# Changes to a nanobody directed at shikimate kinase

The target is shikimate kinase from Bacteroidota: MRIFIIGFMASGKTTIGKKLATKLNLPFIDLDKVIEEQQKTTIRLLIYEFGEERFRQIEKEALEIIIKQNENAVISAGGGTPCFFDNMEKMNASGITIYLEVDIPILVSRLANSKTDRPLIWGKSKSDLTAYAQSLLEKRNPFYNLAKHKISGKNLSADDIISLVGLKPKM

Starting nanobody, numbered sequentially rather than by an antibody scheme: QVQLVESGGGLVQPRGSLRLSCAASGFTFSYYIMSWYRQAPGKEREMVSTIAGSGSLTNYSDSVKGRFTISRDNAKNTVYLHMNSLKPEDTAVYYCNAGNSANSPWGQGTQVTVSS

The two are predicted to dock like this:
């Protein structure tokens, strides 16, 4: 059983995905971390050195490998992963896809207060972050909404996912 | 520099048909999902249809499902919207977009007017 957690940056994919994996007694896989391990560099440096399109090709290939090699896992995908190539189709064909829908003011608050290095938003003011998030989410929402399940709210949890999808924790 | 140029709009009678085209340049077209949006006067821009990089996965808003067909030609860097059974409610400016490109601006769009 593969479960894909998708959503915009700062939606809580990694945190909720780890908790979900623990509750289901499944491995947790972070696609971005797999890419960084395989490429022996950060995604920020990969994009800086080779450009975003090269990164998206690497991301597509990494997703295909993760699907082939892992029949049972919770997988956190990057914020852009569903929006390139046929990646959303591949995830839907191979597992359960769950979109974590978080309101833009909450996303912006998390991004503005985050200590995580995020190259696409580095140096932006809070008002610039809001405009950026609005524009990008308008473009990405059509693909996020292709997920098999959508969960919305301020305080999303792994238990909300288990309830919505009707999953059973392993004994 | 990313460019998206919409064309094929016009005035059409109810239940008529139109084919919209969007020529894209400045990025590797086959990497990107492509989308059609529309904006009627006084309304927010809304998604009409999306198509994945290979063309194998498409999606439609409920208001156009069964009447509109999205397609793409990756060799020509072009996405199409075939619109059938047009209604006055389809009157809008239609835009294409790369859907997920941080640098994809909105173009001028193409006006579709369905007479009542």
């Amino acid at each position: 059983m593969r479960i894909f957690i998708i959503g915009f940056m700062a939606s809580g994919k990694t945190t909720i995905g780890k908790k979900l994996a623990t509750k289901l007694n499944l491995p947790f896989i972070d696609l971005d971390k797999v890419i960084e391990e395989q490429q022996k560099t950060t995604i920020r440096l990969l994009i800086y050195e080779f450009g975003e399109e090269r990164f998206r090709q690497i991301e597509k290939e990494a997703l295909e490998i993760i699907i082939k090699q892992n029949e049972n896992a919770v997988i956190s995908a990057g914020g852009g992963t569903p929006c390139f190539f046929d990646n959303m189709e591949k995830m839907n064909a191979s597992g359960i896809t769950i979109y974590l829908e978080v309101d833009i003011p909450i996303l912006v608050s998390r991004l503005a207060n985050s200590k995580t290095d995020r190259p696409l938003i580095w140096g932006k003011s809070k008002s610039d972050l809001t405009a950026y998030a609005q524009s990008l989410l308008e473009k990405r929402n059509p693909f996020y909404n292709l997920a098999k399940h959508k969960i919305s709210g301020k305080n999303l949890s792994a238990d909300d996912i288990i309830s919505l999808v009707g999953l059973k924790p392993k004994m | 520099q990313v460019q998206l140029v919409e064309s094929g709009g016009g005035l059409v009678q109810p239940r008529g048909s139109l084919r919209l085209s969007c020529a894209a340049s400045g990025f590797t077209f086959s990497y990107y999902i492509m989308s059609w949006y529309r904006q009627a006067p006084g309304k927010e821009r809304e998604m009409v249809s999306t198509i994945a990089g290979s063309g194998s996965l498409t999606n439609y808003s409920d208001s156009v499902k069964g009447r509109f067909t999205i397609s793409r030609d990756n060799a020509k860097n072009t996405v199409y919207l075939h619109m059938n059974s047009l209604k006055p409610e389809d009157t809008a400016v239609y835009y294409c977009n790369a859907g997920n490109s941080a640098n994809s601006p909105w173009g001028q769009g193409t006006q579709v007017t369905v007479s009542s």

All structures and binding outcomes here are computed, not measured.

## 1. Isoleucine 33 to alanine

Ile33, in the binder's CDR1 loop, rests against target Cys83 and Phe143. The alanine mutant is predicted to be a much stronger binder than the starting design, and becomes the baseline.

Ala33 keeps both contacts and adds a backbone-to-backbone hydrogen bond with Cys83. In the binder's framework, Tyr37 now reaches target Pro142, and Trp106 reaches target Glu138. The smaller side chain probably lets the proteins settle closer together.

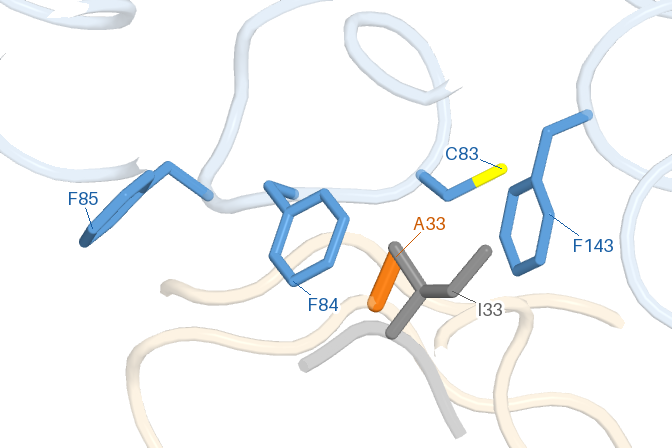
Isoleucine 33 (gray) to alanine (orange), with target Cys83, Phe84, Phe85 and Phe143 in blue. Only one of the repeated predictions is pictured each time, with dashes for its possible hydrogen bonds; the text counts only contacts that most of the models share.

## 2. Alanine 98 to arginine

Ala98, in the binder's CDR3, only grazes target Lys139. The binder bearing arginine is predicted to underperform the baseline by a wide margin, and the change is dropped.

Arg98 makes no more contact than alanine does. Repulsion from the positively charged lysine is possible, but the contacts do not explain the loss.

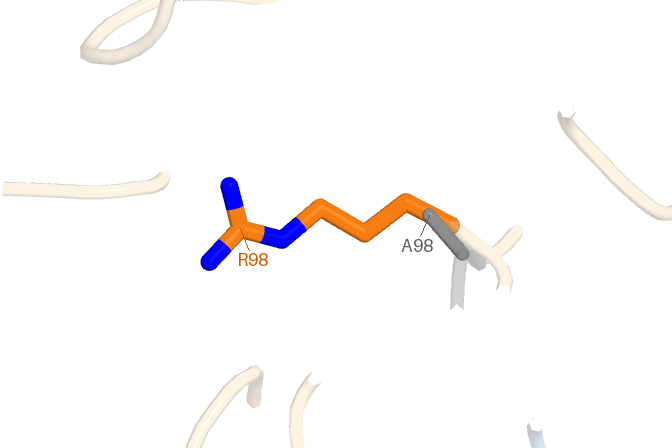
Alanine 98 to arginine, with no target residue near enough to be drawn.

## 3. Asparagine 97 to tryptophan

Asn97, in CDR3, lies against target Lys139. Modelled against the target, the tryptophan mutant shows essentially no change in affinity, so asparagine stays.

Trp97 meets the same lysine, while binder Thr50 loses contact with target Pro142. The larger ring appears to offer no net benefit.

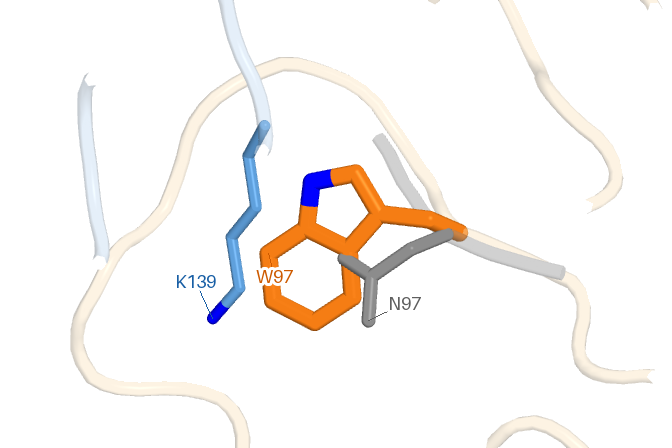
Asparagine 97 to tryptophan, beside target Lys139.

## 4. Tyrosine 31 to proline

Tyr31, in CDR1, contacts target Glu53, Gln57 and Phe85, hydrogen-bonds to Gln57 and pairs its backbone with that of Phe85. The proline mutant is expected to lose much of its affinity and is set aside.

The model cannot place this mutant reliably, so its contacts are unknown. Proline lacks both the phenol ring and a backbone amide hydrogen, and probably cannot reproduce the fit of tyrosine.

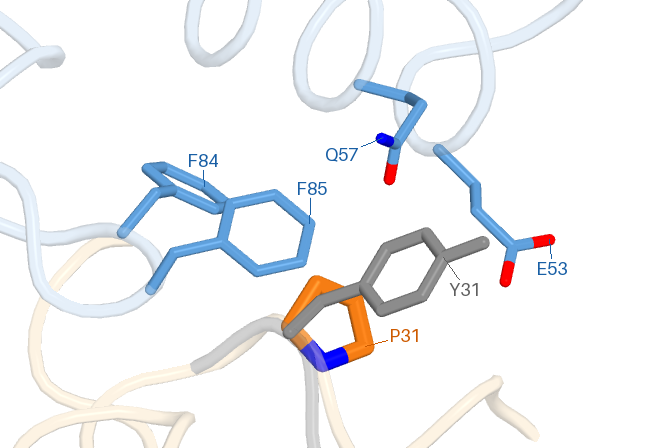
Tyrosine 31 to proline, with target Glu53, Gln57, Phe84 and Phe85.

## 5. Serine 56 to threonine

Ser56, in the binder's CDR2, hydrogen-bonds to target Glu89. With threonine here, predicted affinity roughly matches the baseline, which keeps serine.

Thr56 makes the same bond. Both residues offer the carboxylate a hydroxyl, and the added methyl group seems to matter little.

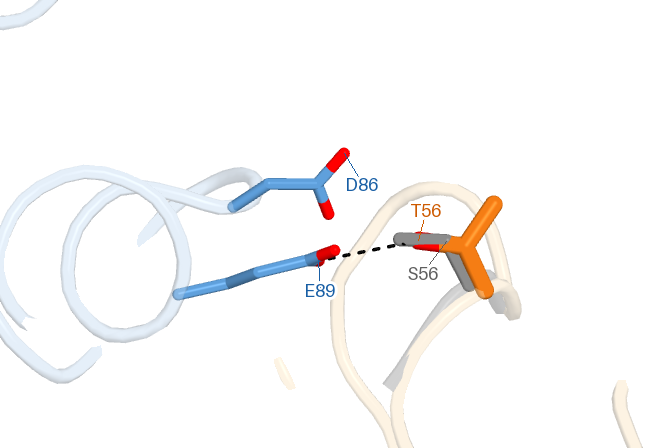
Serine 56 to threonine, near target Asp86 and Glu89.

## 6. Threonine 28 to asparagine

Thr28, in CDR1, hydrogen-bonds through both backbone and side chain to Glu53 on a target helix. According to the model, asparagine likely diminishes binding, and it is not adopted.

Asn28 keeps both bonds and also presses against Glu53, so the contacts leave the decline unexplained.

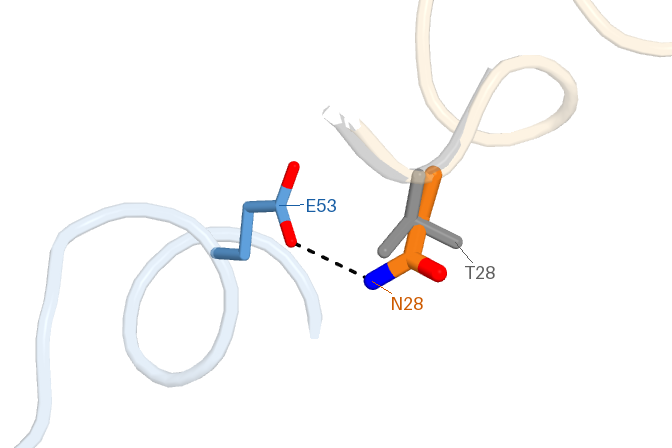
Threonine 28 to asparagine, beside target Glu53.

## 7. Glycine 99 to histidine

Gly99, in CDR3, sits just within reach of target Cys83, Lys139, Arg140 and Phe143. The histidine mutant is predicted to be a far weaker binder than the baseline, and glycine remains.

His99 contacts target Cys83, Lys139, Pro142 and Phe143 and hydrogen-bonds to the Lys139 backbone. In CDR2, Leu57 gains contact with target Met88 and Leu146, but Ala52 loses its contact with target Asp86, and Gly53 its backbone bond to that aspartate. The ring may shift the binder, gaining local contact at the cost of its hold on the Asp86 loop.

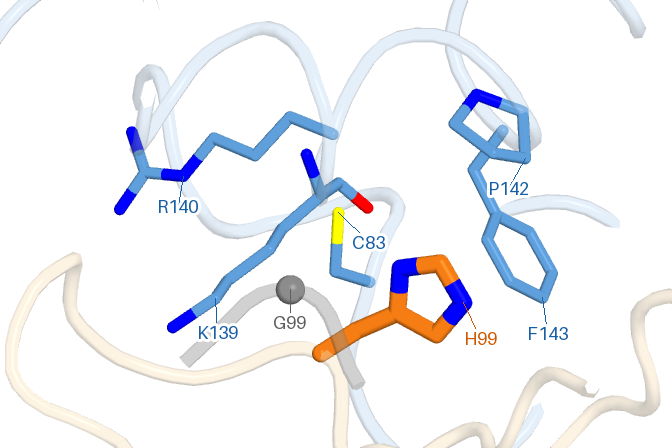
Glycine 99 to histidine, among target Cys83, Lys139, Arg140, Pro142 and Phe143.

## 8. Tyrosine 31 to tryptophan

Binder Tyr31 touches target Glu53 and hydrogen-bonds to Gln57 and the Phe85 backbone. The binder bearing tryptophan falls far short of the baseline in the prediction and is discarded.

No dependable placement emerges. Tryptophan is aromatic, but it is bulkier and has no hydroxyl. Taken with the proline result, this suggests that the site depends on the particular shape and hydrogen bonding of tyrosine.

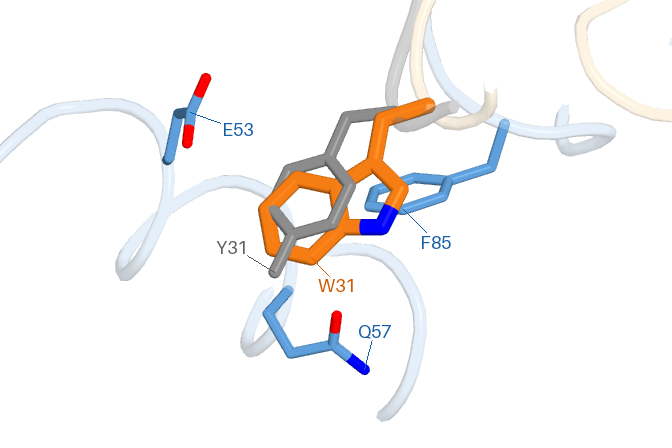
Tyrosine 31 to tryptophan, with target Glu53, Gln57 and Phe85.

## 9. Glycine 99 to isoleucine

Binder Gly99 makes only glancing contact with target Cys83, Lys139, Arg140 and Phe143. Evaluated against the target, the isoleucine mutant shows a computed loss in affinity and is not kept.

Ile99 fits against all of these residues, while binder Ala52 reaches target Phe143 and binder Leu57 reaches target Met88 and Leu146. However, binder Ala33 no longer nestles against Cys83, and binder Tyr37 loses its hold on target Pro142 and the Glu138 backbone. As with histidine, filling this space appears to disturb the fit elsewhere.

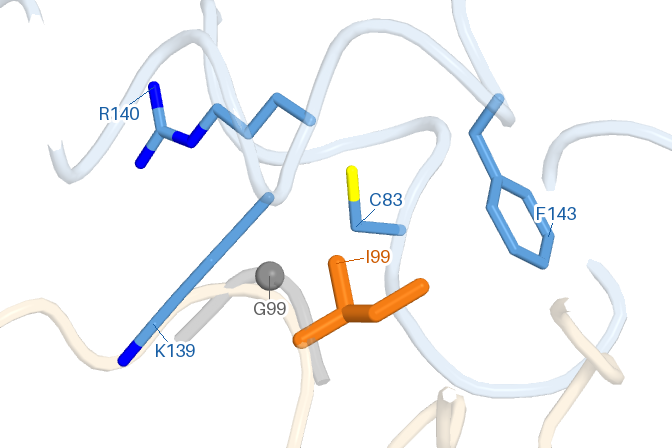
Glycine 99 to isoleucine, among target Cys83, Lys139, Arg140 and Phe143.

## 10. Alanine 102 to histidine

Ala102, in CDR3, rests against Tyr132 on a target helix. The histidine mutant is expected to lose affinity, so the baseline stands.

His102 finds no lasting partner on the target. Binder Ser101 trades its backbone bond to target Lys139 for a hydrogen bond to target Glu52, and binder Ala33 loses its packing against target Cys83. The larger residue probably displaces this part of CDR3.

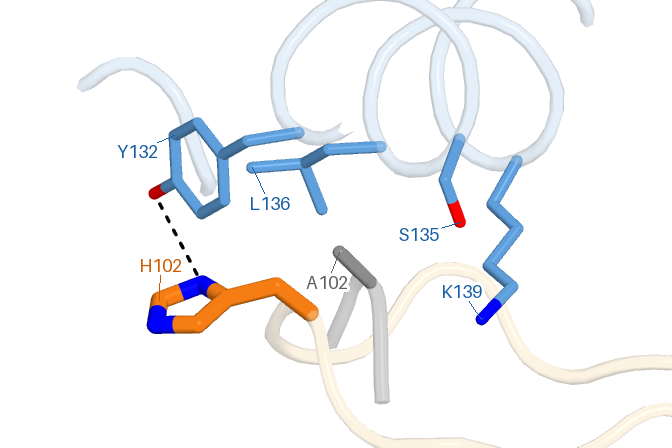
Alanine 102 to histidine, with target Tyr132, Ser135, Leu136 and Lys139.

## 11. Serine 101 to tryptophan

Ser101, in CDR3, hydrogen-bonds through its backbone to target Lys139. With tryptophan on the binder, predicted affinity drops sharply relative to the baseline, and serine is retained.

Trp101 keeps the backbone bond but adds no contact, and framework Trp106 parts from target Glu138. The bulk may be hard to accommodate, though the contacts account poorly for so large a loss.

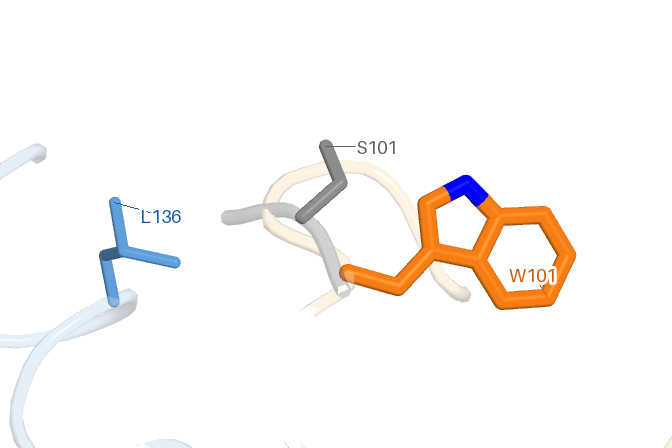
Serine 101 to tryptophan, near target Leu136.

## 12. Tyrosine 32 to arginine

Tyr32, in CDR1, hydrogen-bonds to target Glu53 and lies against both Glu53 and Phe84. The model indicates that arginine likely diminishes binding greatly, and the change is rejected.

The mutant's position on the target is uncertain. Arginine could in principle pair with the glutamate, but it probably cannot replace an aromatic ring against Phe84.

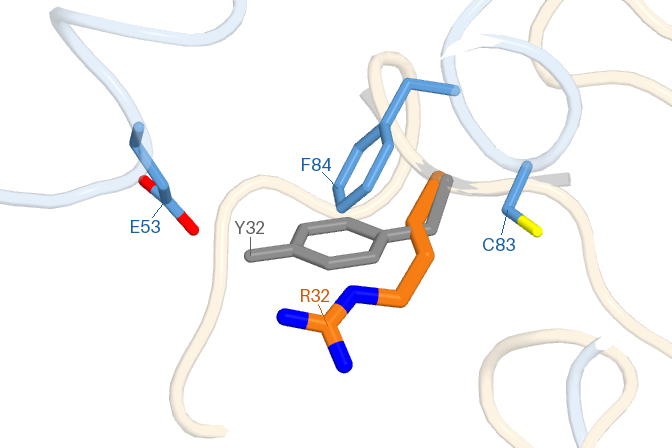
Tyrosine 32 to arginine, overlaid on the baseline's pose, with target Glu53, Cys83 and Phe84.

## 13. Tyrosine 32 to aspartate

Aspartate replaces the same binder tyrosine, which spans target Glu53 and Phe84. This mutant is predicted to be a much weaker binder than the baseline, so tyrosine stays.

Again the model gives no trustworthy arrangement. Aspartate is short and could repel Glu53, but because both charges fare badly, loss of the tyrosine ring and hydroxyl is the likelier shared cause.

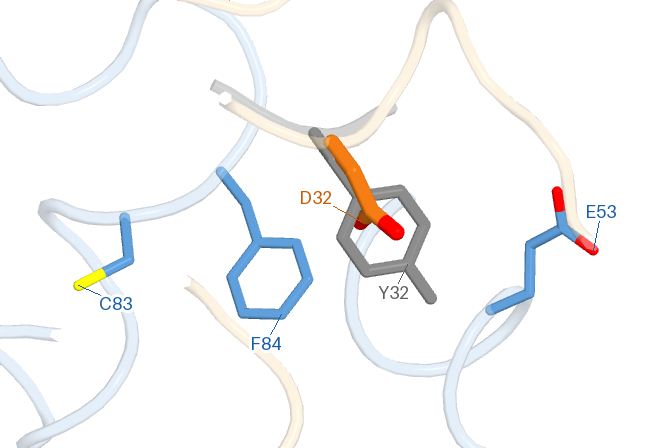
Tyrosine 32 to aspartate, with target Glu53, Cys83 and Phe84.

## 14. Alanine 52 to serine

Ala52, in CDR2, touches Asp86 in a target loop. The binder bearing serine is predicted to outperform the baseline and replaces it.

Ser52 hydrogen-bonds to Asp86. The gain probably comes from giving the carboxylate a polar partner with little added bulk.

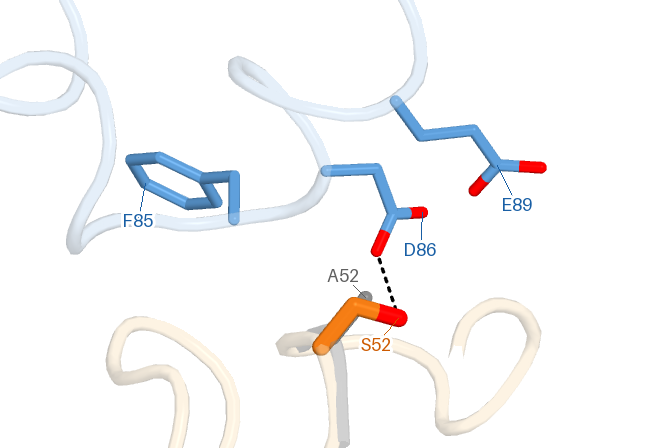
Alanine 52 to serine, with target Phe85, Asp86 and Glu89.

## 15. Leucine 57 to lysine

Leu57, in CDR2, leans on target Glu89. Modelled against the target, the lysine mutant gains affinity over the Ser52 baseline and is kept.

Lys57 touches the same glutamate. A positive charge may suit this acidic patch better than leucine does, although no salt bridge is modelled and the contacts alone do not explain the gain.

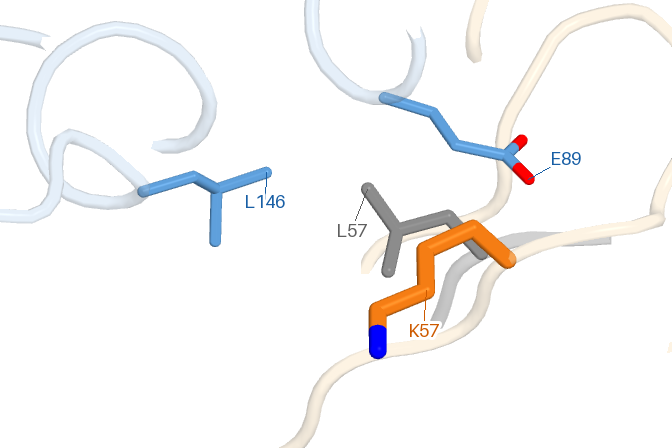
Leucine 57 to lysine, with target Glu89 and Leu146.

## The final design and what the target favors

The best design combines isoleucine 33 to alanine, alanine 52 to serine and leucine 57 to lysine. It is predicted to bind far better than the starting nanobody, and its interface is modelled with confidence.

Final sequence: QVQLVESGGGLVQPRGSLRLSCAASGFTFSYYAMSWYRQAPGKEREMVSTISGSGSKTNYSDSVKGRFTISRDNAKNTVYLHMNSLKPEDTAVYYCNAGNSANSPWGQGTQVTVSS

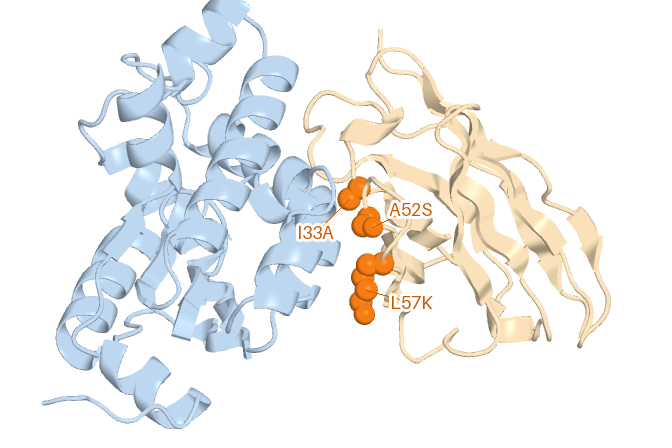
The final complex, with the target pale blue, the binder pale orange and the changed side chains as orange spheres.

In CDR1, the predictions favor tyrosines at 31 and 32, which together engage target Glu53, Gln57, Phe84 and Phe85. Threonine is preferred to asparagine at 28, and a small residue at 33 appears to allow backbone pairing with target Cys83.

In CDR2, they favor polar partners for the target's acidic residues: serine at 52 for Asp86, and serine or threonine at 56 with lysine at 57 for Glu89. Binder Gly53 and Ser54 also hydrogen-bond to Asp86, while framework Tyr37, Arg45, Met47 and Trp106 cover the target helix around Glu138 and Pro142, though these positions are untested.

In CDR3, they favor small residues at 98, 99, 101 and 102, where the loop holds target Lys139 largely through its backbone. Position 97 tolerates tryptophan without benefit. The predictions argue against replacing either CDR1 tyrosine or enlarging the small CDR3 residues, even where a larger side chain makes new contacts.